A threonine on one strand of a bacterial protein, a putative restriction endonuclease domain-containing protein, offers a hydroxyl for hydrogen bonding amid acidic and nonpolar neighbours. This surface is the target for a nanobody.

Target sequence: MFRVVTTPALLTAEDVERISLPGKQVELVRGQLIVREPPGTYHGVIAANLAYFLSVFVRQHGSGTVFAQDTGFKIASDPDTVRAPDVAFLRRERAGVIQARGYAAAAPDLLAEILSPDDRPADVLAKVADWLAAGTKIVWVVDPDRREARVYRQDGSLSVLGNDDALDGEDVLPGFTCPLKDVLHS

Starting nanobody: QVQLQESGGGLEQAGDSLRLSCAASGLTSSNYIMGWFRQAPGKEREFVAYINSYSGYAYYTNSVKGRFTISRDNAKNTVYLQMNSLKPEDTAVYYCARLRPVIGIYTPSDADYWGQGTQVTVSS

Here is the predicted structure of the unmutated complex.
Amino acid sequence: MFRVVTTPALLTAEDVERISLPGKQVELVRGQLIVREPPGTYHGVIAANLAYFLSVFVRQHGSGTVFAQDTGFKIASDPDTVRAPDVAFLRRERAGVIQARGYAAAAPDLLAEILSPDDRPADVLAKVADWLAAGTKIVWVVDPDRREARVYRQDGSLSVLGNDDALDGEDVLPGFTCPLKDVLHS
Amino acid sequence: QVQLQESGGGLEQAGDSLRLSCAASGLTSSNYIMGWFRQAPGKEREFVAYINSYSGYAYYTNSVKGRFTISRDNAKNTVYLQMNSLKPEDTAVYYCARLRPVIGIYTPSDADYWGQGTQVTVSS
């Protein structure tokens, strides 16, 4: 469940950095603040599993950088959009966008969005569209209830993976495969 | 039961090309990973390439990248390894394998099913 917080003027990424909403998650979509409750514990387990599997591979191969939950990426300006994926990966060649302060002004190369029970399909698809339009190559949408994942690619193609299948980094993260059932394991 | 049958091995000269085939039967899902491994005399079986069935994405060990191409024909349930610019170092028994999804780079222990192997010999 999320809510849009309407303000008299559209917010910027800098404005959101100054907002303090203890115990909430925030994003900025075309200048409008979106506020969410923290995800459930199973969502957290899945995000942690996937971040771990990606991080082990990426560190072993020097492939780039993995980002944990609530990392904000500024993917549009005037009005600003700042999205926070559940897990993200940025290729080594693009490490220069990583900043000590503020949101990276770039989209990650690959990311995962892990569904919560209250997520609306239309909102999920809108988020996927925002990522792909901003330059993300692959978006994994992991559905814990169905034990499935949907793989959205920048070329418009879609794959549906079941429990016994593997997530694949493809040309974005060559050589990476990860059993979906291991990602979903609690 | 999954059964894999390789064919196409033979004796070639350095610089020649050769195409291996792996016919598969008993596959129960269209979402799987097929691979080629090879074993040179006196050496351990090593990974060569894999292809992801749902995306068609292919990945290669460095020593064959640019020379070998893995592909598949879904209508025939067959995976191919096109080997161009062969070198004497490519001499080995080549095995087709169905791979369990794993994290990281594939090793022989990650294969559920193996073919019988086909000999490729490349003379200088």

Every structure here is computed, as is every verdict on whether binding rises, falls or holds; nothing is measured. Residues are numbered sequentially along each chain, without an antibody numbering scheme. Each candidate makes one substitution in the reference, the best design so far, which at first is the starting nanobody.

The first candidate changes Y to N at position 57, in the binder's CDR2 loop. The tyrosine rests against target E170 and D171 and hydrogen-bonds to the backbone of E170. Predicted binding is sharply reduced. The model cannot place this variant reliably on the target. Asparagine can form hydrogen bonds, but probably lacks the ring's reach and surface.

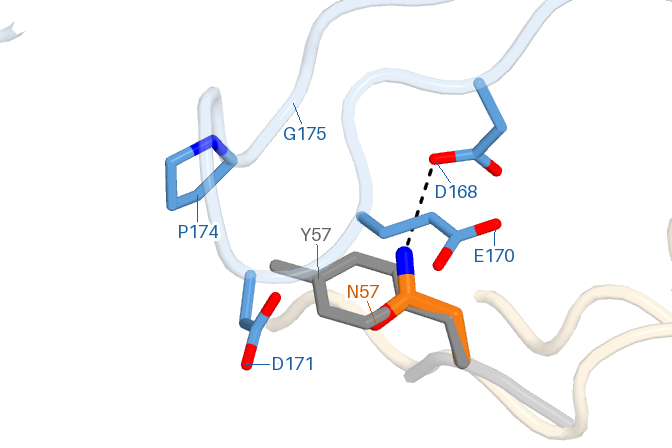
Y to N at position 57 near target E170 and D171, with the old side chain gray, the new one orange and target residues blue. Here and below, any dashes link polar atoms that lie close in one sampled model; the text counts only contacts that most of the models share.

Next door in CDR2 comes A to T at position 58, where the alanine makes no lasting contact with the target. In the calculation, this candidate falls far below the reference. No dependable complex emerges, and lost contacts cannot explain it. A branched side chain may disturb the loop between binder Y57 and Y59.

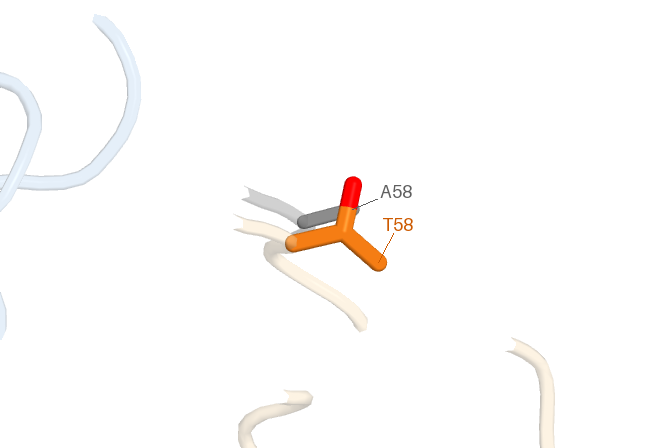
A to T at position 58, with no target residue close enough to be drawn.

Binder Y54, also in CDR2, lies against target S159 and L161 and hydrogen-bonds to the backbone of A166. Changing Y to F at position 54 seems to hurt predicted binding badly. The variant's placement is uncertain. Only the hydroxyl is removed, which suggests that a plain phenyl ring offers too little reach or polarity for this spot.

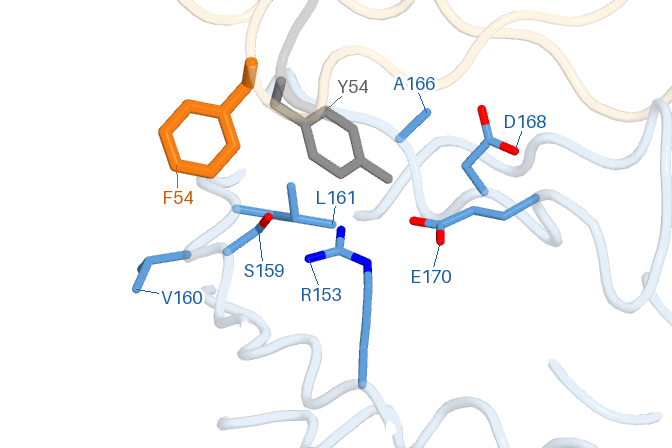
Y to F at position 54, near target S159, L161 and A166.

The next substitution is Y to Q at position 59, whose CDR2 ring covers target P174 and G175. With it, the computed affinity drops steeply. The model finds no convincing way to seat the binder. Proline and glycine offer a shallow surface for a flat ring, and flexible, polar glutamine probably covers it poorly.

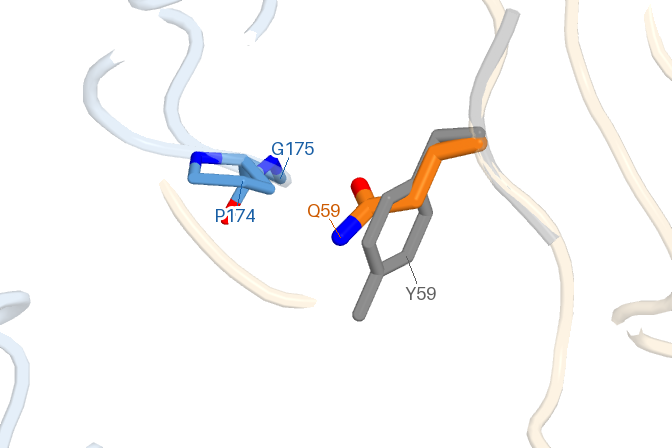
Y to Q at position 59, overlaid on the reference pose beside target P174 and G175.

In CDR3, binder P101 nestles against target D165, A166 and P179. The variant with P to L at position 101 loses much of its predicted affinity. Its bound arrangement is unresolved. Leucine is bulkier and frees a backbone that proline restrains, so either crowding or a looser loop could be responsible.

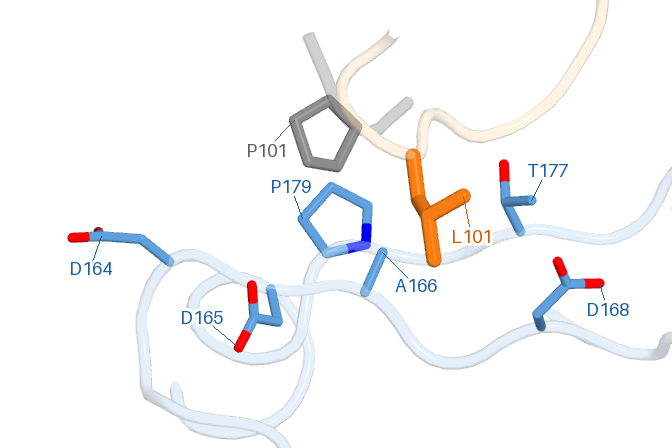
P to L at position 101, near target D165, A166 and P179.

Back in CDR2, N to P at position 52 replaces a residue that hydrogen-bonds to target D168. Binding is predicted to weaken. No trustworthy pose is obtained. Proline has no donor to offer the carboxylate, and it may also bend the loop.

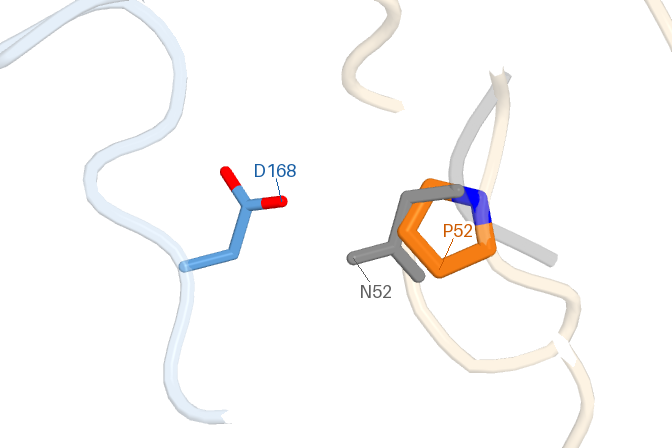
N to P at position 52, beside target D168.

Another candidate changes Y to D at position 59, again replacing the ring over target P174 and G175. By computation, it underperforms the reference. The complex is too uncertain for contacts to be read. Aspartate covers little surface and brings negative charge to an already acidic site, both plausible costs.

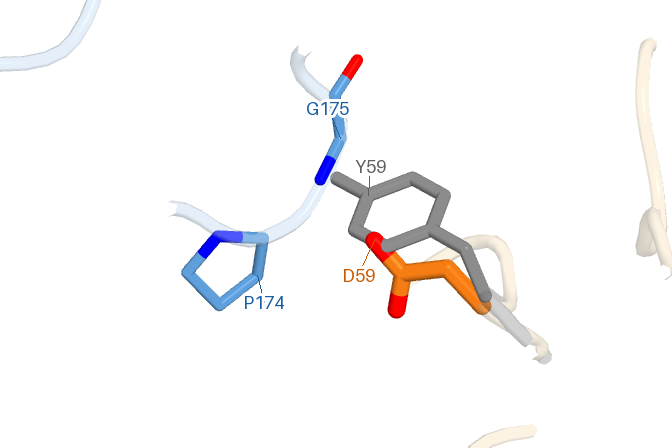
Y to D at position 59, overlaid on the reference pose beside target P174 and G175.

Binder Y106, in CDR3, hydrogen-bonds to target T177, the threonine on the strand. Changing Y to V at position 106 appears to do considerable harm to modelled binding. The binder settles into no clear position. Valine is short and has no polar group, so it presumably cannot sustain the link.

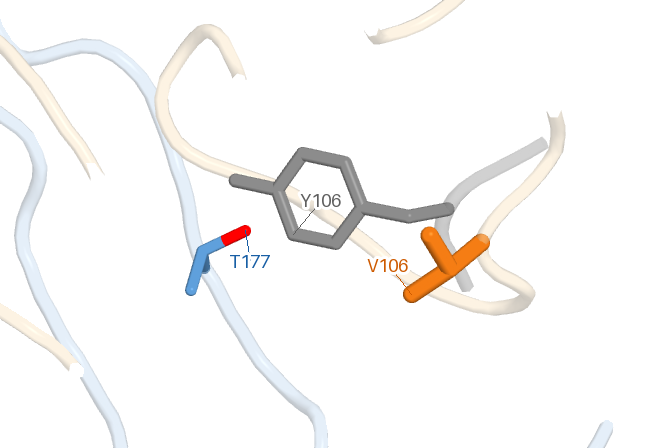
Y to V at position 106, overlaid on the reference pose beside target T177.

Next is Y to R at position 54, where the tyrosine touches target S159, L161 and the backbone of A166. Predicted affinity falls a long way. The model again yields no reliable complex. Arginine has length and hydrogen-bond donors but no aromatic ring to lay against L161, and nearby target R153 may repel it.

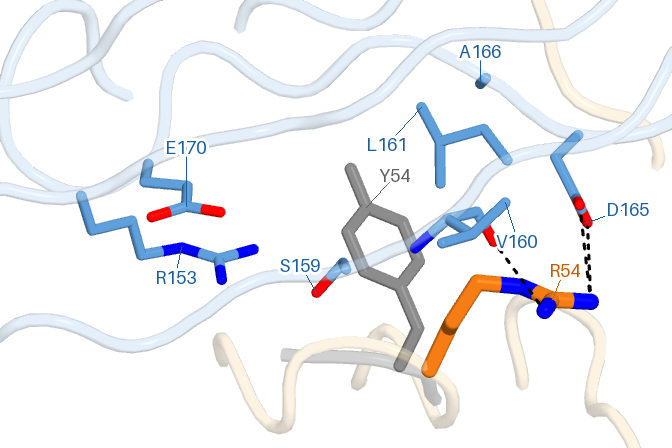
Y to R at position 54, near target R153, S159, L161 and A166.

The same tyrosine, with the same contacts, is replaced in Y to W at position 54. This variant gains greatly in predicted affinity and becomes the reference. Tryptophan lies against target S159, L161 and A166, without the former hydrogen bond to A166. Elsewhere, binder Y50 now touches target T177, and binder S55 hydrogen-bonds to target E170. The tyrosine's bond is therefore dispensable: the broader ring probably fills the site better and helps settle the rest of CDR2.

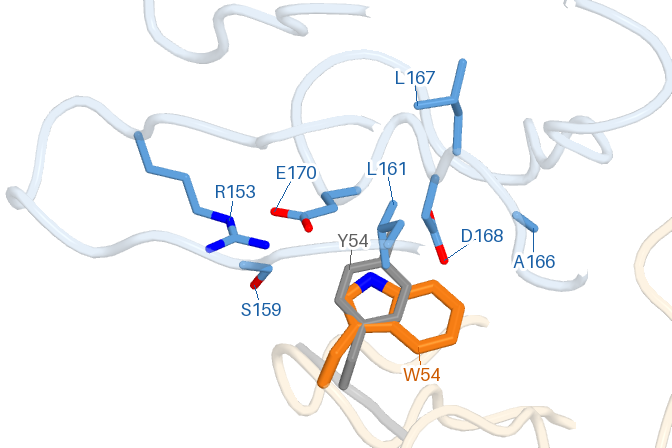
Y to W at position 54, near target S159, L161, A166 and E170.

With W54 carried forward, the next candidate changes N to S at position 31, in CDR1. In the reference, this asparagine leans on target D165 and hydrogen-bonds both to it and to the backbone of V160. Computed binding is greatly reduced. The variant cannot be placed with confidence. Serine is probably too short to span the partners that the amide bridges.

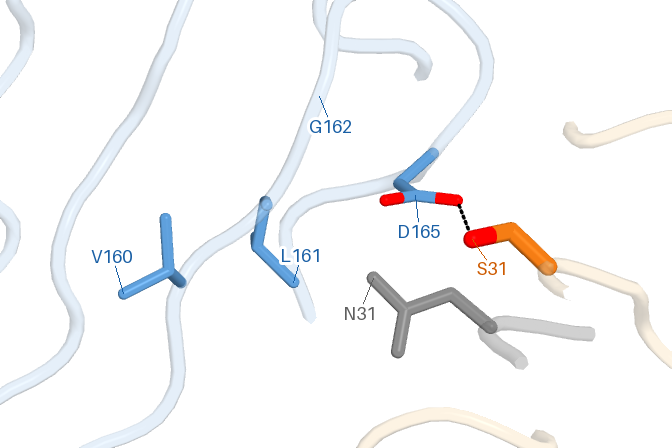
N to S at position 31, near target V160 and D165.

Binder S55, in CDR2, hydrogen-bonds to target E170. The candidate with S to D at position 55 is predicted to bind far less well than the reference. It has no well-defined pose. Exchanging a hydroxyl donor for a carboxylate would set one negative charge against another, a likely cause.

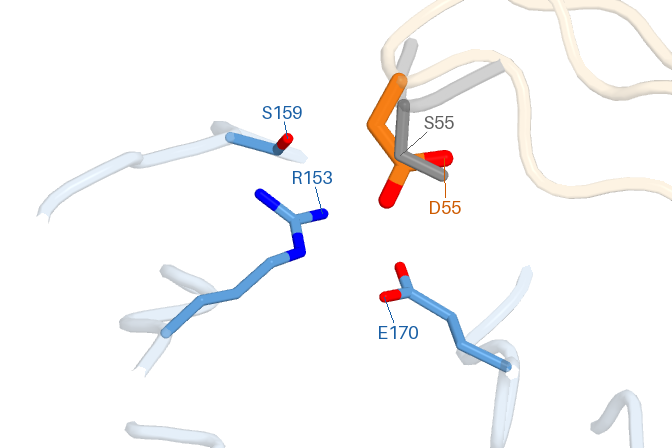
S to D at position 55, overlaid on the reference pose near target R153, S159 and E170.

In CDR3, V to A at position 102 alters a residue that hydrogen-bonds to target T177 through its own backbone. The change seems to help predicted binding, and this candidate becomes the reference. Alanine keeps the bond. Binder G104 now uses its backbone to bond with T177, including the threonine's backbone, and binder I105 regains a contact with target H61 seen in the starting design. The smaller side chain may let the loop lie closer to the strand.

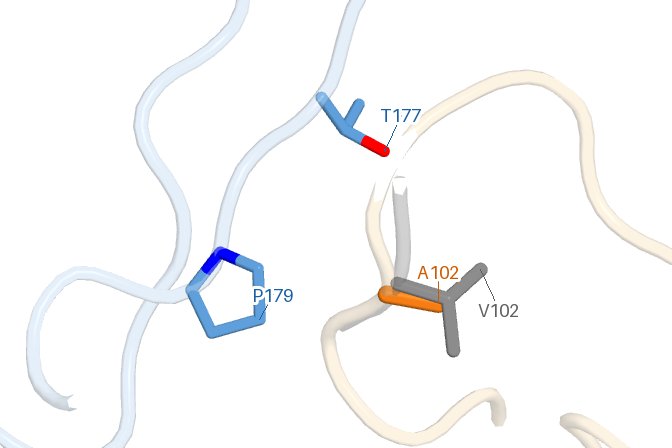
V to A at position 102, near target T177 and P179.

The reference now carries W54 and A102. Its tryptophan rests on target S159 and L161, with its own backbone hydrogen-bonded to S159. When W is changed to F at position 54, modelled affinity plunges. No credible complex is found. Phenylalanine fares poorly in both backgrounds, consistent with a need for a larger aromatic side chain, perhaps one with a polar group.

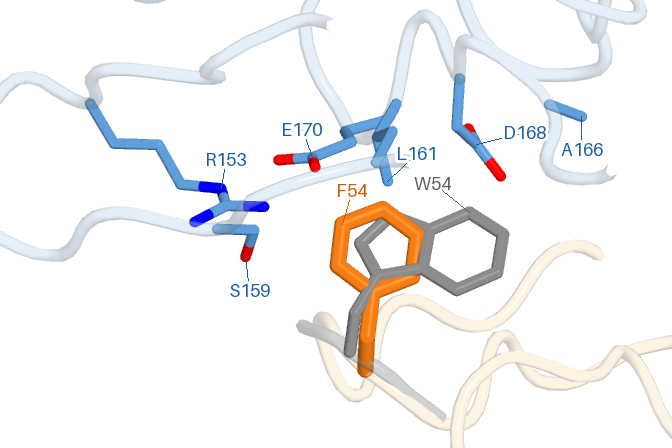
W to F at position 54, near target S159, L161 and A166.

Binder Y57 still lies along target E170 and D171 and bonds to the backbone of E170. The variant with Y to M at position 57 suffers a large predicted loss of affinity. Methionine touches the same residues, but the hydrogen bond disappears, as does the one between binder S55 and target E170. Nonpolar contact alone seems insufficient to hold this acidic loop.

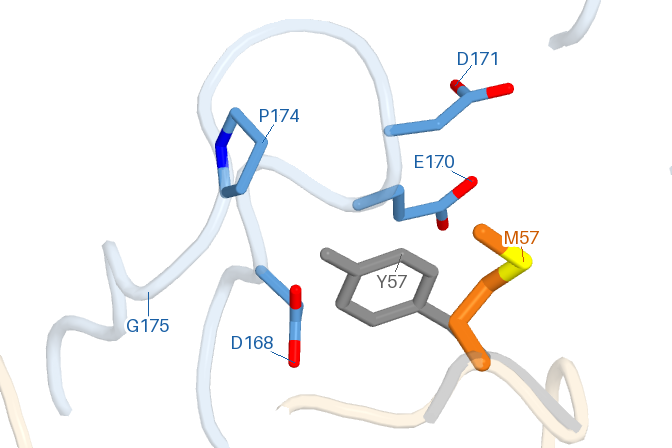
Y to M at position 57, near target E170 and D171.

The next candidate changes Y to S at position 50, in CDR2. The tyrosine presses against target D168 and T177 and hydrogen-bonds to D168. Predicted binding is much weaker. Serine makes no persistent contact, and the binder shifts. Binder S55, I105 and Y106 lose their links to target E170, H61 and T177, respectively. The ring probably braces the interface, holding its hydroxyl at a distance serine cannot reach.

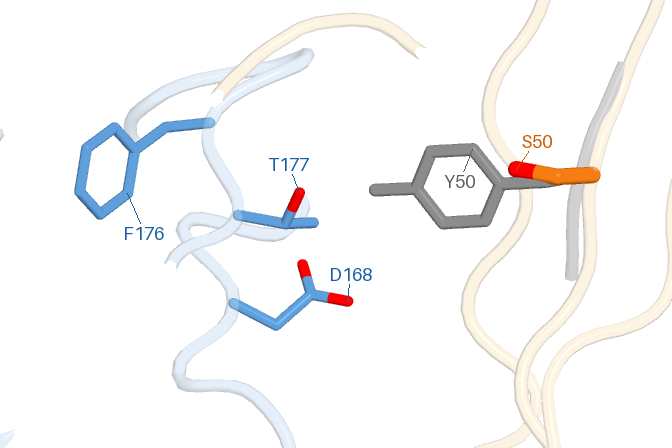
Y to S at position 50, near target D168, F176 and T177.

Changing Y to K at position 57 again removes the ring beside target E170 and D171 and its bond to the E170 backbone. This candidate ranks below the reference in computed binding. Lysine touches E170 and forms a salt bridge with D171, but binder S55 and Y106 lose their hydrogen bonds to target E170 and T177. The complementary charge may explain why the penalty is milder than with methionine, yet it does not replace the tyrosine.

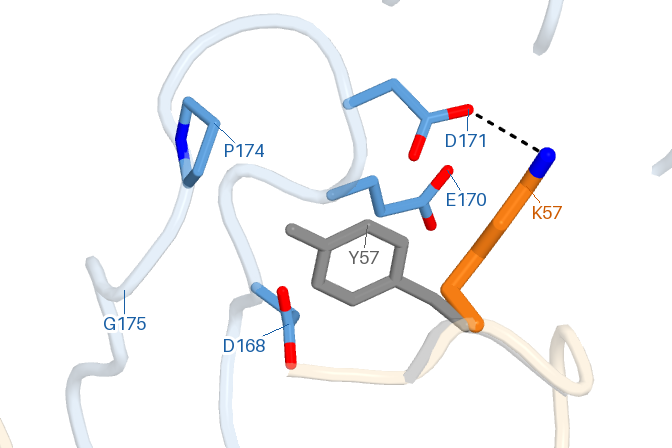
Y to K at position 57, near target E170 and D171.

Binder Y59 continues to cover target P174 and G175. Changing Y to W at position 59 seems to hurt predicted binding. Tryptophan touches the same residues, so the contacts do not explain the decline. Enlarging a ring, favorable at position 54, is evidently no general rule.

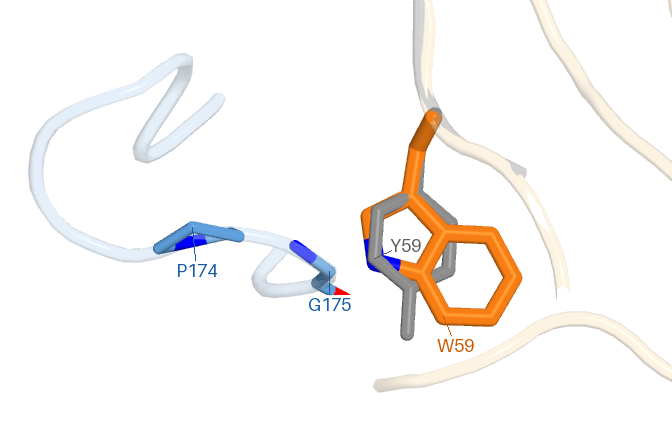
Y to W at position 59, beside target P174 and G175.

The best design overall combines Y to W at position 54 with V to A at position 102. It is predicted to bind far better than the starting nanobody, with a confidently modelled interface.

Final nanobody: QVQLQESGGGLEQAGDSLRLSCAASGLTSSNYIMGWFRQAPGKEREFVAYINSWSGYAYYTNSVKGRFTISRDNAKNTVYLQMNSLKPEDTAVYYCARLRPAIGIYTPSDADYWGQGTQVTVSS

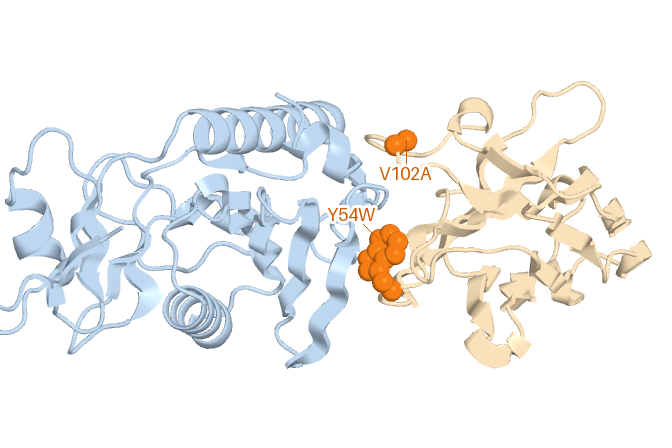
The whole final complex, with the target pale blue, the binder pale orange and the side chains that differ from the start as orange spheres.

For this target, the predictions favor an aromatic CDR2: tryptophan at binder position 54 against target S159 and L161, and tyrosines at 50 against D168 and T177, at 57 along E170 and D171, and at 59 over P174 and G175. They also favor neutral hydrogen-bond donors facing the acidic residues, with binder N31, N52 and S55 meeting target D165, D168 and E170.

In CDR3, they favor proline at 101, a small residue at 102 and tyrosine at 106, with the backbone of binder A102 and G104 bonded to target T177. Binder I103 lies against target F53, C178 and P179, and binder I105 against target H61, although neither these isoleucines nor G104 is tested by substitution.

The changes to avoid, on these predictions, are adding negative charge at binder positions 55 or 59, trading the interface rings for small or flexible side chains, shortening N31, and putting phenylalanine at 54, tryptophan at 59, proline at 52, threonine at 58 or leucine at 101.